# Reading a Nanobody Interface on a Cupin Domain

The target is a cupin domain-containing protein from Actinomycetes, and the binder is a nanobody, a single antibody domain that grips mainly with three loops, CDR1, CDR2 and CDR3.

Target sequence: MELTKTTNAEFRFGEFGPGYVMRGPLTDFGVVQLRPGDDASNHYHANIEETFVVIEGQATVWIDCQQSHDLNVGDIVRCDPGEMHYFVNNSDVVFRAVFVKAPYDPADGVQVPWTPGDPIPTDAISTAKGAAA

Starting nanobody sequence: QVQLVETGGGLVQAGGSLRLSCVASGGILSFDAMGWFRQAPGKERDFVAGIDIGFSITYYQDSVKGRFTISRDNAKNTVYLQMNSLKPEDTAVYYCKAVRGPNLGTDDEYDVWGRGTLVTVSS

Folding the sequences together gives this model.
């Protein structure tokens, strides 16, 4: 049995980024924190299902570089394998979400450079969907 | 043990581009995060850019946002820093850092540093 708190997260970049709190053997569990103006780079996982539970603040998630969703406390979003996701905090307050990755695979991540306003990377989206299949 | 080797430094005119490479001898997947720091003569070593290896979240110092891009290639065990629109104030020795801990920005006895590569930007 392991017990911890979301407030024990130590963020990768000091005051923001991911902070892993329980790693493996089956899941990777942590908190992601974005300050006003921070973003999380567009990426996908070939085999990982990644779920976010918003516990503080607001942010926008872009899925497959096409659809955006505004996130508020209590919202739960799941990114399936092969689904690109990009987060941005355009609000004036800190954003925090619990994330869970399953299965545990710290090597499963593919960057796809894109931000809102860029052309939709149709070939890369097709590649990501094929990798997940 | 794991070693970090930077390459790609050199002399470039203002407005030019360089790509730095940092090869990790044991592979980058053995680390939780990697990043680039730089030290200009007479100055302290400053953070430039970082990447979380597992989550692929990136962070940039404000002065390089929009000009520099950090990326990785797992197959080549390499982290890159693409530097565009270079300015004379970007002149520094650039160091690669890798950590197996929670925080990229703090000094820990188990952190791994490269030996650095010199970037000189002439006006």
């Amino acid at each position: 049995m392991e017990l911890t708190k979301t407030t024990n997260a130590e963020f990768r970049f000091g005051e923001f980024g991911p902070g892993y709190v329980m790693r493996g053997p089956l899941t990777d569990f942590g908190v992601v924190q974005l300050r006003p103006g921070d973003d999380a780079s567009n990426h996908y996982h070939a085999n990982i299902e990644e779920t976010f539970v918003v516990i503080e603040g607001q942010a926008t998630v872009w899925i497959d570089c096409q659809q955006s969703h505004d996130l508020n406390v209590g919202d739960i979003v799941r990114c399936d394998p092969g689904e690109m996701h990009y987060f941005v905090n355009n609000s004036d307050v800190v954003f925090r979400a619990v994330f869970v990755k399953a299965p545990y695979d710290p090597a499963d991540g593919v960057q796809v450079p894109w931000t809102p306003g860029d052309p939709i990377p149709t070939d890369a989206i097709s590649t990501a969907k094929g990798a997940a299949a | 043990q794991v070693q970090l080797v930077e390459t790609g430094g050199g002399l470039v005119q203002a407005g030019g581009s360089l790509r730095l490479s940092c090869v990790a001898s044991g592979g980058i997947l053995s680390f939780d995060a990697m990043g680039w720091f730089r030290q200009a003569p007479g100055k302290e070593r400053d953070f430039v850019a970082g990447i979380d290896i597992g989550f692929s979240i990136t962070y940039y110092q404000d002065s390089v946002k929009g000009r520099f891009t950090i990326s990785r290639d797992n197959a080549k065990n390499t982290v890159y820093l693409q530097m565009n629109s270079l300015k004379p104030e970007d002149t520094a020795v650039y160091y690669c850092k890798a950590v197996r801990g929670p925080n990229l920005g703090t000094d820990d006895e188990y952190d791994v540093w490269g030996r650095g590569t010199l970037v000189t930007v002439s006006s």

Residues are numbered sequentially along each chain, not by an antibody scheme. All structures and binding effects here are computed from models, and no experiment has tested them.

Where does the starting nanobody sit? On the target, it meets a loop running from Glu10 to Phe16, strand residues including Pro18, Arg23, Ala40, His43 and Lys101, and a stretch around Ala107 and Gly109. This surface mixes positive charge (Arg12, Arg23, Lys101) with aromatic and other nonpolar patches (Phe13, Phe16, Pro18). From the binder, CDR2 covers much of the strand surface, CDR1 brings Asp32 to Arg23, and CDR3 runs beside Arg12. This starting nanobody is the first baseline.

## CDR2 and CDR1 over the strands

What happens if a residue with no side chain gains a large aromatic one, through the mutation glycine 54 to phenylalanine in CDR2?

Prediction: binding is weaker, so the baseline stays. In the baseline, the backbone of binder Gly54 hydrogen-bonds to target Lys101. With Phe54, the modeling settles on no dependable placement, so no new contact can be read. The likely reason is size: the bulky ring may not fit where glycine did.

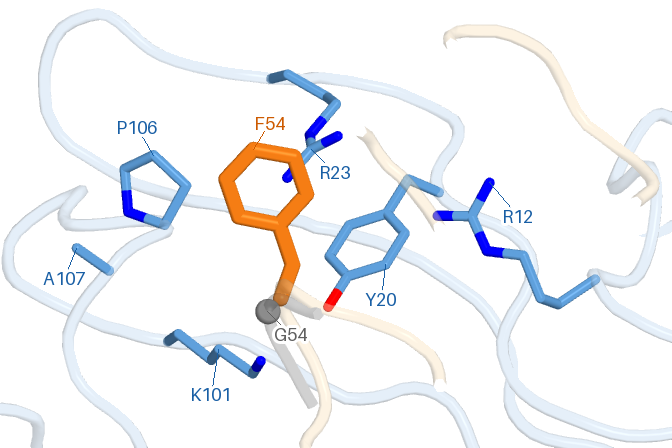
Glycine 54 to phenylalanine, laid onto the earlier design's pose, with the old side chain in gray, the new one in orange and target residues, including Arg12, Tyr20 and Lys101, in blue. The close-ups each come from a single predicted structure, whose polar contacts are dashed; the description keeps to bonds found in a majority of the models.

Can a polar contact be exchanged for a nonpolar one? The next mutation is threonine 58 to isoleucine, also in CDR2.

Prediction: binding is about the same, and the baseline is unchanged. Binder Thr58 hydrogen-bonds to target Ser41, whereas Ile58 packs against that same serine. The two kinds of contact may roughly offset each other.

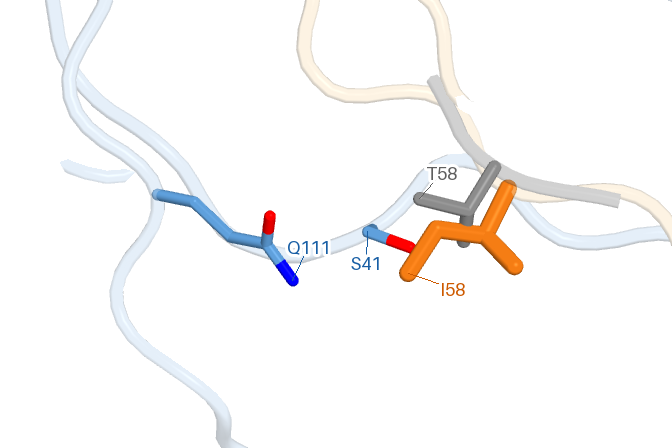
Threonine 58 to isoleucine, near target residues Ser41 and Gln111.

In CDR1, how much does a negative charge matter? Consider aspartate 32 to tyrosine.

Prediction: this design is expected to be a weaker binder, and it is not carried forward. Binder Asp32 forms a salt bridge with target Arg23. Tyrosine is neutral and cannot replace that charge pairing, which probably contributes to the loss. The model gives Tyr32 no trustworthy position, so its own contacts remain unknown.

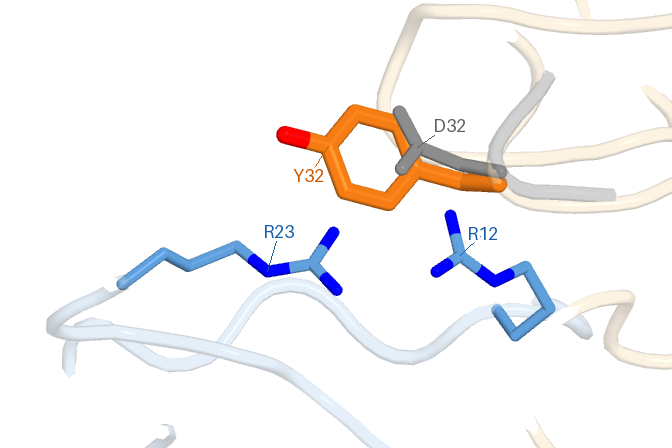
Aspartate 32 to tyrosine, laid onto the earlier design's pose, with target residues Arg12 and Arg23.

## Position 55 of CDR2

Phe55 lies among target residues Pro18, Glu50, Phe52, Phe99 and Lys101, and its backbone hydrogen-bonds to His43. Does adding a hydroxyl group help, as in phenylalanine 55 to tyrosine?

Prediction: there is no real change in binding, so phenylalanine stays in the baseline. The whole pose shifts. Tyr55 now packs among target residues such as Tyr20, His45, Ile48 and Lys101, and it hydrogen-bonds to Asp28. Elsewhere, binder Asp32 gains a salt bridge with Arg12 and binder Phe47 reaches Phe13 and Phe16, while Leu29 leaves Ala107 and Asp52 stops packing on Arg12 and Pro18. Gains and losses seem to balance, though the contacts cannot show how much each is worth.

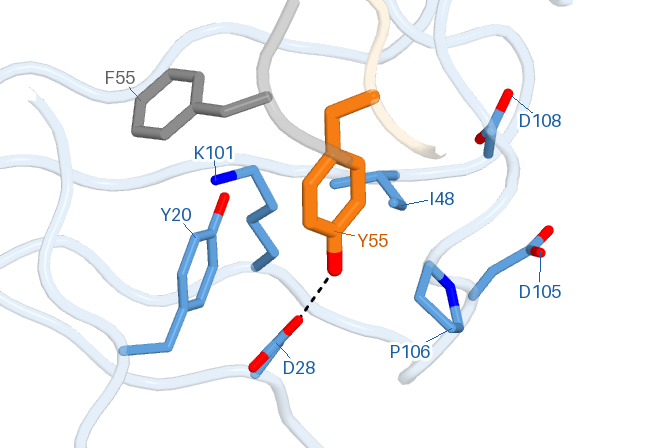
Phenylalanine 55 to tyrosine, with target residues including Tyr20, Asp28, Ile48 and Lys101.

What if the same position gives up its aromatic ring for a small, charged side chain, with phenylalanine 55 to aspartate?

Prediction: the mutation is computed to be favorable, and this design becomes the new baseline. Asp55 loses most of the packing around the old ring but forms a salt bridge with target Lys101, hydrogen-bonds to Tyr20 and His45, and packs on His43. Its negative charge also lies near that of target Glu50, an apparent drawback. Nearby, the backbone of binder Gly54 switches its hydrogen bond from Lys101 to the backbone of Gly109. Opposite charges meeting at Lys101 are a plausible source of the gain, one that neutral tyrosine could not supply.

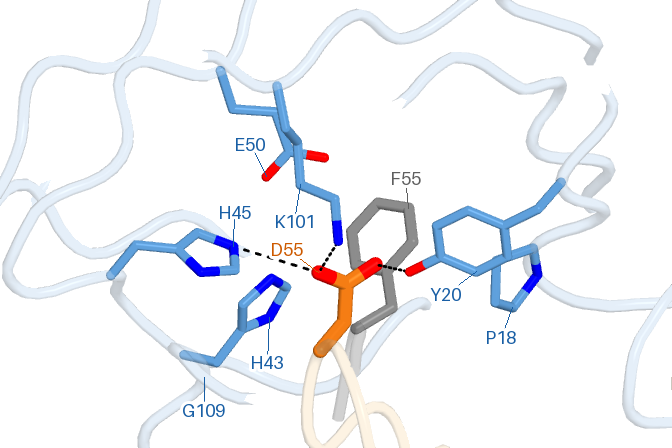
Phenylalanine 55 to aspartate, with target residues including Tyr20, His45, Glu50 and Lys101.

## Positions 50, 102 and 56

At the start of CDR2, Gly50 makes only slight contact with target Phe13. Would a large aromatic side chain use that space, as in glycine 50 to phenylalanine?

Prediction: binding is weaker, and glycine remains in the baseline. Phe50 does pack on target Arg12 and Phe13, and binder Ile57 also gains contact with Phe13. In exchange, binder Asp52 no longer packs on Arg12. The added contacts evidently do not pay for themselves here; the large ring may crowd its surroundings.

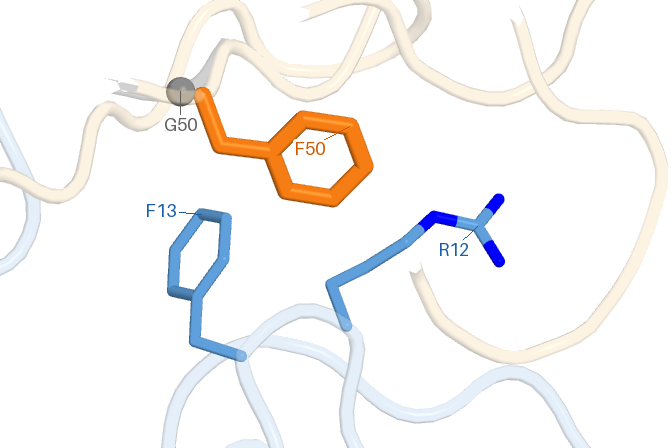
Glycine 50 to phenylalanine, beside target residues Arg12 and Phe13.

Over in CDR3, does the proline next to Arg12 have to be a proline? Try proline 102 to histidine.

Prediction: binding is essentially level with the baseline, which is kept. Pro102 packs on target Glu10, and its backbone hydrogen-bonds to Arg12. His102 only grazes those two residues. The backbone bond from binder Gly101 to Arg12 also disappears, as does the bond from Asp55 to target His45. The contact list alone would suggest a loss, so it does not explain this result.

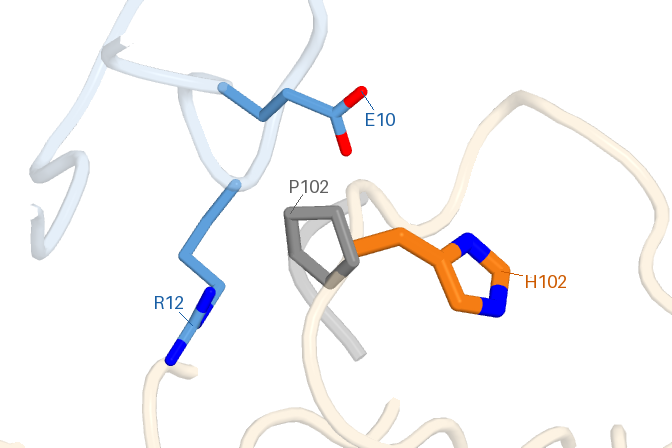
Proline 102 to histidine, with target residues Glu10 and Arg12.

Back in CDR2, can one extra methyl group matter? The mutation is serine 56 to threonine.

Prediction: this design is expected to be a stronger binder, and it becomes the baseline. Ser56 hydrogen-bonds through its side chain to the backbone of target Gly109 and packs on Gln111. Thr56 gives up that bond but packs on Gly109, Val110 and Gln111. Asp55 also loses its bond to His45, along with its close approach to Glu50. The extra nonpolar surface of threonine probably helps.

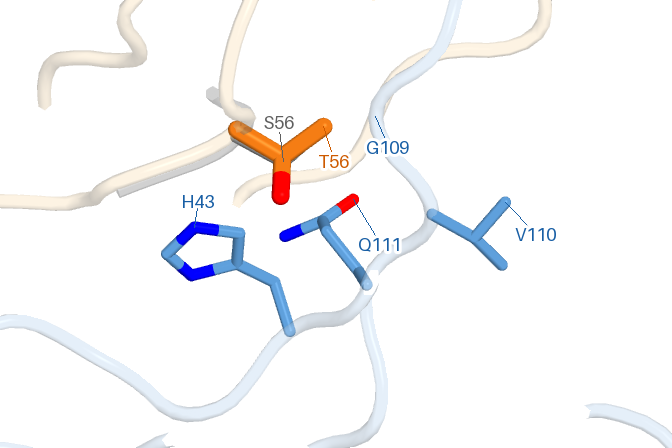
Serine 56 to threonine, with target residues His43, Gly109, Val110 and Gln111.

## CDR3 and CDR1 around Arg12

How does CDR3 respond to a rigid ring at position 104, in the mutation leucine 104 to proline?

Prediction: binding is much weaker, and the baseline stands. Binder Leu104 shares a backbone-to-backbone hydrogen bond with target Arg12 and packs on Phe13. No reliable pose emerges for Pro104. Proline's ring restricts the backbone, which may upset this stretch of the loop.

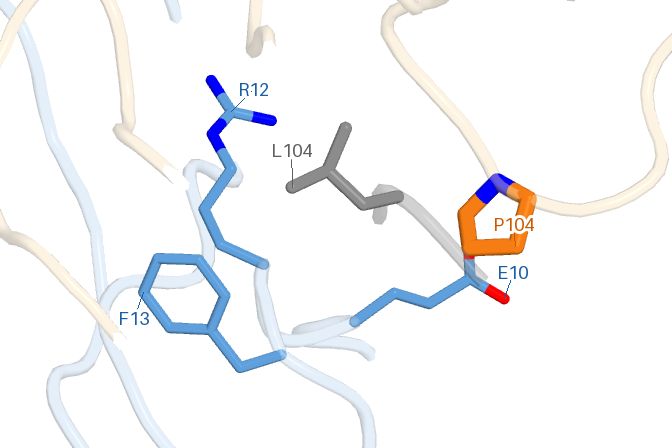
Leucine 104 to proline, laid onto the earlier design's pose, with target residues Glu10, Arg12 and Phe13.

Is there room for a side chain at position 101 of CDR3? The question is put by glycine 101 to isoleucine.

Prediction: the mutation is computed to be highly unfavorable, and glycine is retained. The backbone of binder Gly101 hydrogen-bonds to target Arg12. For Ile101 the modeled placement is too uncertain to interpret. A branched side chain where there was none may simply be too large.

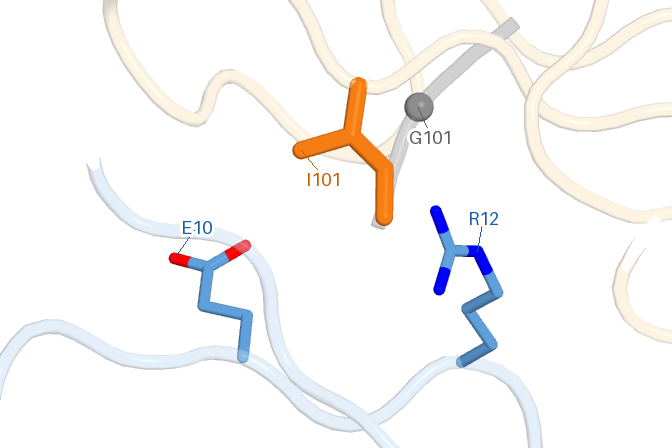
Glycine 101 to isoleucine, with target residues Glu10 and Arg12.

In CDR1, Ala33 only skims target Arg12. Does a longer nonpolar side chain do better, as in alanine 33 to leucine?

Prediction: this is expected to be a far weaker binder, so the baseline does not move. Leu33 packs on target Arg12, Phe13 and Pro18, yet the pose shifts around it. Binder Phe47 gains Phe13 and Phe16, and Asp52 gains a hydrogen bond to Tyr20, but both Asp32 and Asp52 lose their salt bridges with Arg12. Losing those charge pairs likely outweighs the added packing.

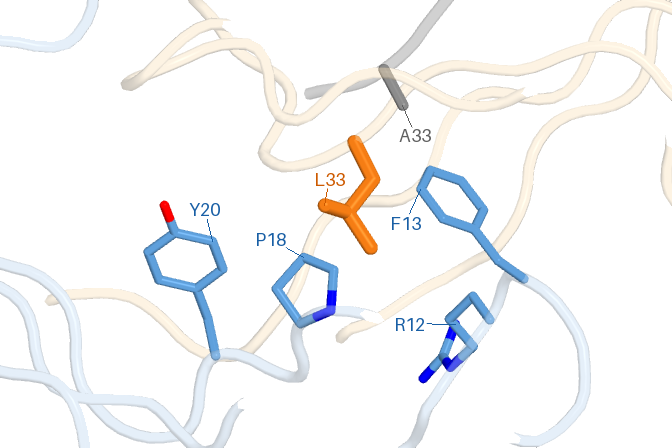
Alanine 33 to leucine, with target residues Arg12, Phe13, Pro18 and Tyr20.

## CDR2 and CDR3 beside Phe13 and Glu10

Ile57 fills a nonpolar spot in CDR2. Can another nonpolar residue take over, with isoleucine 57 to proline?

Prediction: binding is much weaker, and isoleucine stays in the baseline. Binder Ile57 packs on target Pro18, Ala40 and His43, while Pro57 has no confidently modeled position. Proline is both smaller and more rigid, so it may fail to fill the same space.

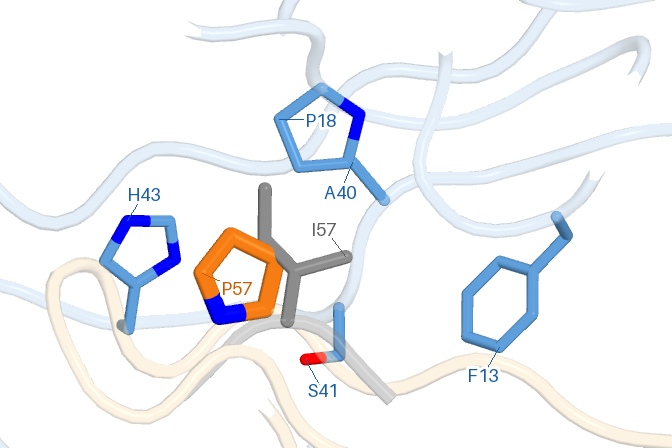
Isoleucine 57 to proline, with target residues including Pro18, Ala40 and His43.

Does position 101 accept a long, charged side chain, in glycine 101 to arginine?

Prediction: a large loss of binding is computed, and the baseline keeps its glycine. Gly101 still offers its backbone hydrogen bond to target Arg12, and the pose of Arg101 cannot be trusted. Isoleucine and arginine differ in charge but are both far bulkier than glycine, so size is the simplest shared explanation.

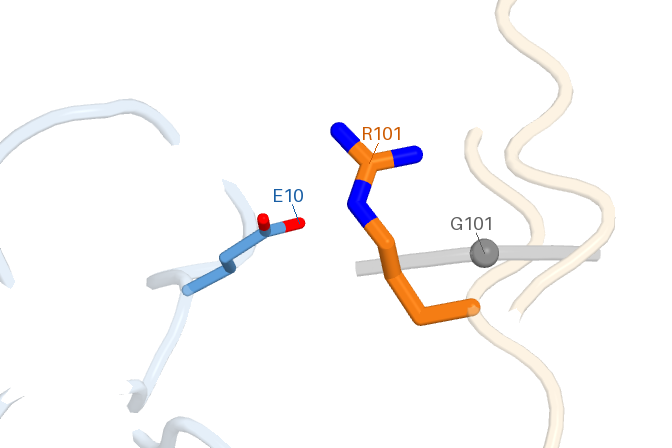
Glycine 101 to arginine, with target residue Glu10.

What about a smaller, nonaromatic side chain at position 50, with glycine 50 to isoleucine?

Prediction: binding is stronger, and this design is the new baseline. Ile50 packs on target Arg12 and Phe13, the same pair that Phe50 touched. Binder Ile57 also gains Phe13, and the side chain of Asn103 hydrogen-bonds to the backbone of Phe11. Against this, Asp32 loses its contacts with Arg12, and Asp52 its packing on Pro18. Isoleucine's smaller bulk may suit the space better than phenylalanine's ring, although the two were tested on different baselines.

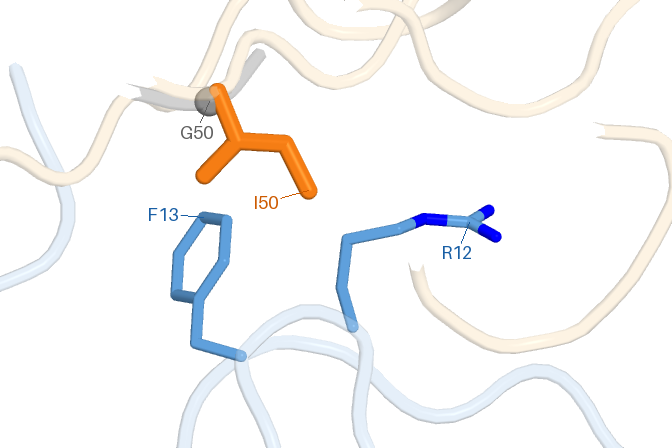
Glycine 50 to isoleucine, beside target residues Arg12 and Phe13.

If histidine is an option at position 102, is a greasy side chain one too, in proline 102 to leucine?

Prediction: the mutation is computed to be strongly unfavorable, and proline is kept. Leu102 still packs on target Glu10, but the backbone bonds from positions 101 and 102 to Arg12 are gone. Binder Asp32 regains its salt bridge with Arg12. The lost bonds might contribute, but the histidine design also lacked them without a comparable penalty, so the cause stays open.

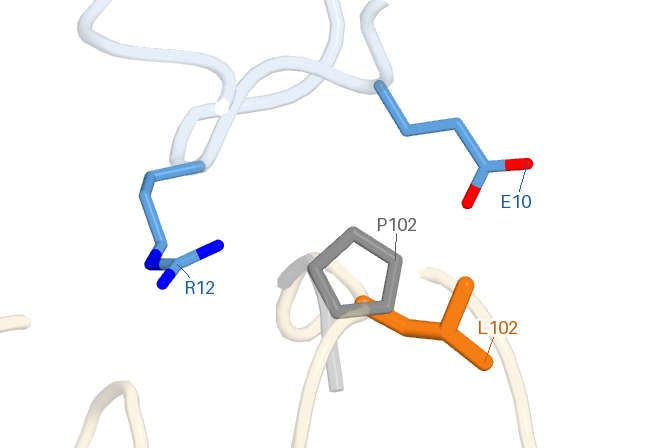
Proline 102 to leucine, with target residues Glu10 and Arg12.

## The far side of CDR3, and CDR1

What does a mutation do where the binder has no lasting contact with the target? Take glutamate 109 to aspartate in CDR3.

Prediction: binding is unchanged, and so is the baseline. Neither residue holds a steady target contact. Both are negatively charged, and aspartate is only slightly shorter, so a small effect is unsurprising.

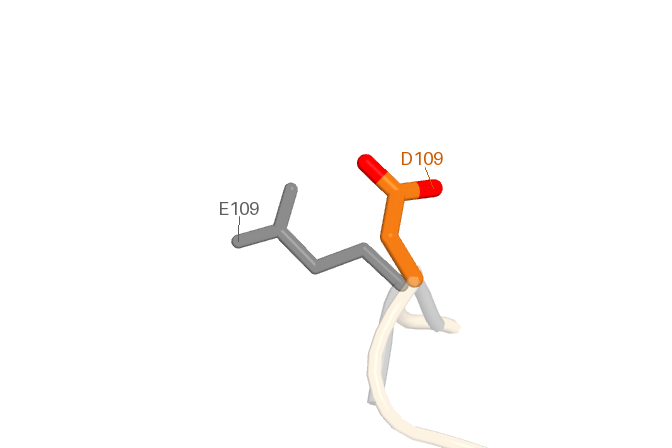
Glutamate 109 to aspartate, with no target residue close enough to be drawn.

Can a new aromatic contact be built from an idle position, with glycine 105 to tyrosine?

Prediction: binding is again about the same, and glycine remains. Gly105 has no steady contact, while Tyr105 packs on target Phe13 and Gly14. The contacts do not show why this added packing brings no gain.

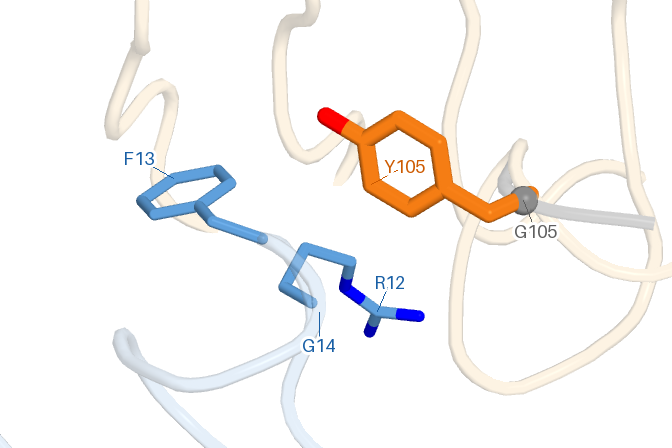
Glycine 105 to tyrosine, with target residues Arg12, Phe13 and Gly14.

Could a flexible nonpolar side chain serve at position 32 of CDR1, in aspartate 32 to methionine?

Prediction: this design is expected to be a far weaker binder, and aspartate stays. In the baseline, Asp32 forms a salt bridge with target Arg23. Met32 has no dependable modeled pose. Like tyrosine, it lacks the negative charge, which fits the predicted loss in both cases.

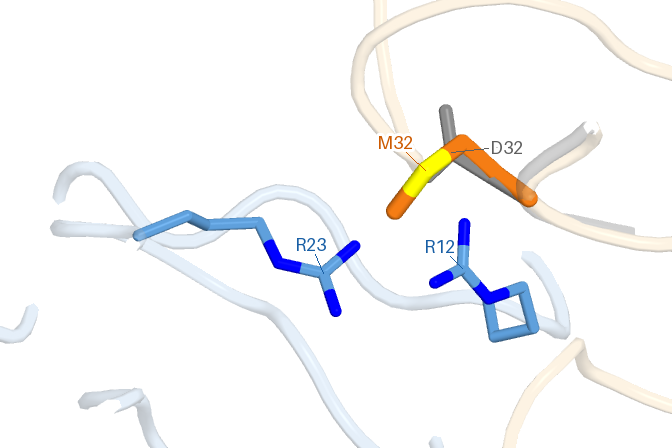
Aspartate 32 to methionine, laid onto the earlier design's pose, with target residues Arg12 and Arg23.

## The complete interface

The overall best design combines three mutations: glycine 50 to isoleucine, phenylalanine 55 to aspartate and serine 56 to threonine. Its predicted binding is much stronger than that of the starting nanobody, and its modeled interface is confident.

Final nanobody sequence: QVQLVETGGGLVQAGGSLRLSCVASGGILSFDAMGWFRQAPGKERDFVAIIDIGDTITYYQDSVKGRFTISRDNAKNTVYLQMNSLKPEDTAVYYCKAVRGPNLGTDDEYDVWGRGTLVTVSS

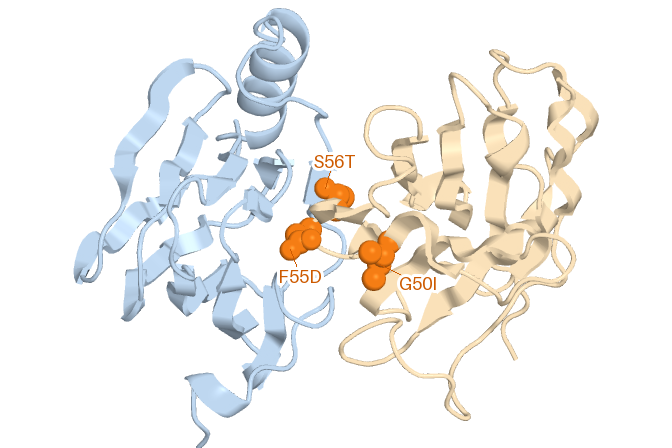
The whole final complex, with the target in pale blue, the binder in pale orange and the side chains that differ from the start as orange spheres.

What does this target want from a binder? The predictions favor negative charge opposite its positive residues. In the final model, binder Asp32 pairs with Arg23, Asp52 with Arg12 and Asp55 with Lys101. Both neutral replacements at position 32 are predicted to hurt; position 52 was never mutated, so its value is inferred from contacts alone.

Between those charges, the predictions favor nonpolar side chains of moderate size. Ile50 meets Arg12 and Phe13, Ile57 lies among Phe13, Pro18, Ala40 and His43, and Thr56 covers Gly109, Val110 and Gln111. More bulk is not automatically better: Phe50 and Leu33 both add packing, yet both are predicted to weaken binding.

In the backbone-led parts of the interface, glycine is favored at positions 54 and 101 over every larger residue tried. Proline is best avoided at 57 and 104. At 102, proline and histidine are predicted to perform alike, but leucine is much worse for reasons the contacts leave unclear. Positions 58, 105 and 109 tolerated the single mutation tried at each, which makes them less promising places to seek large gains, though other side chains there remain unexplored.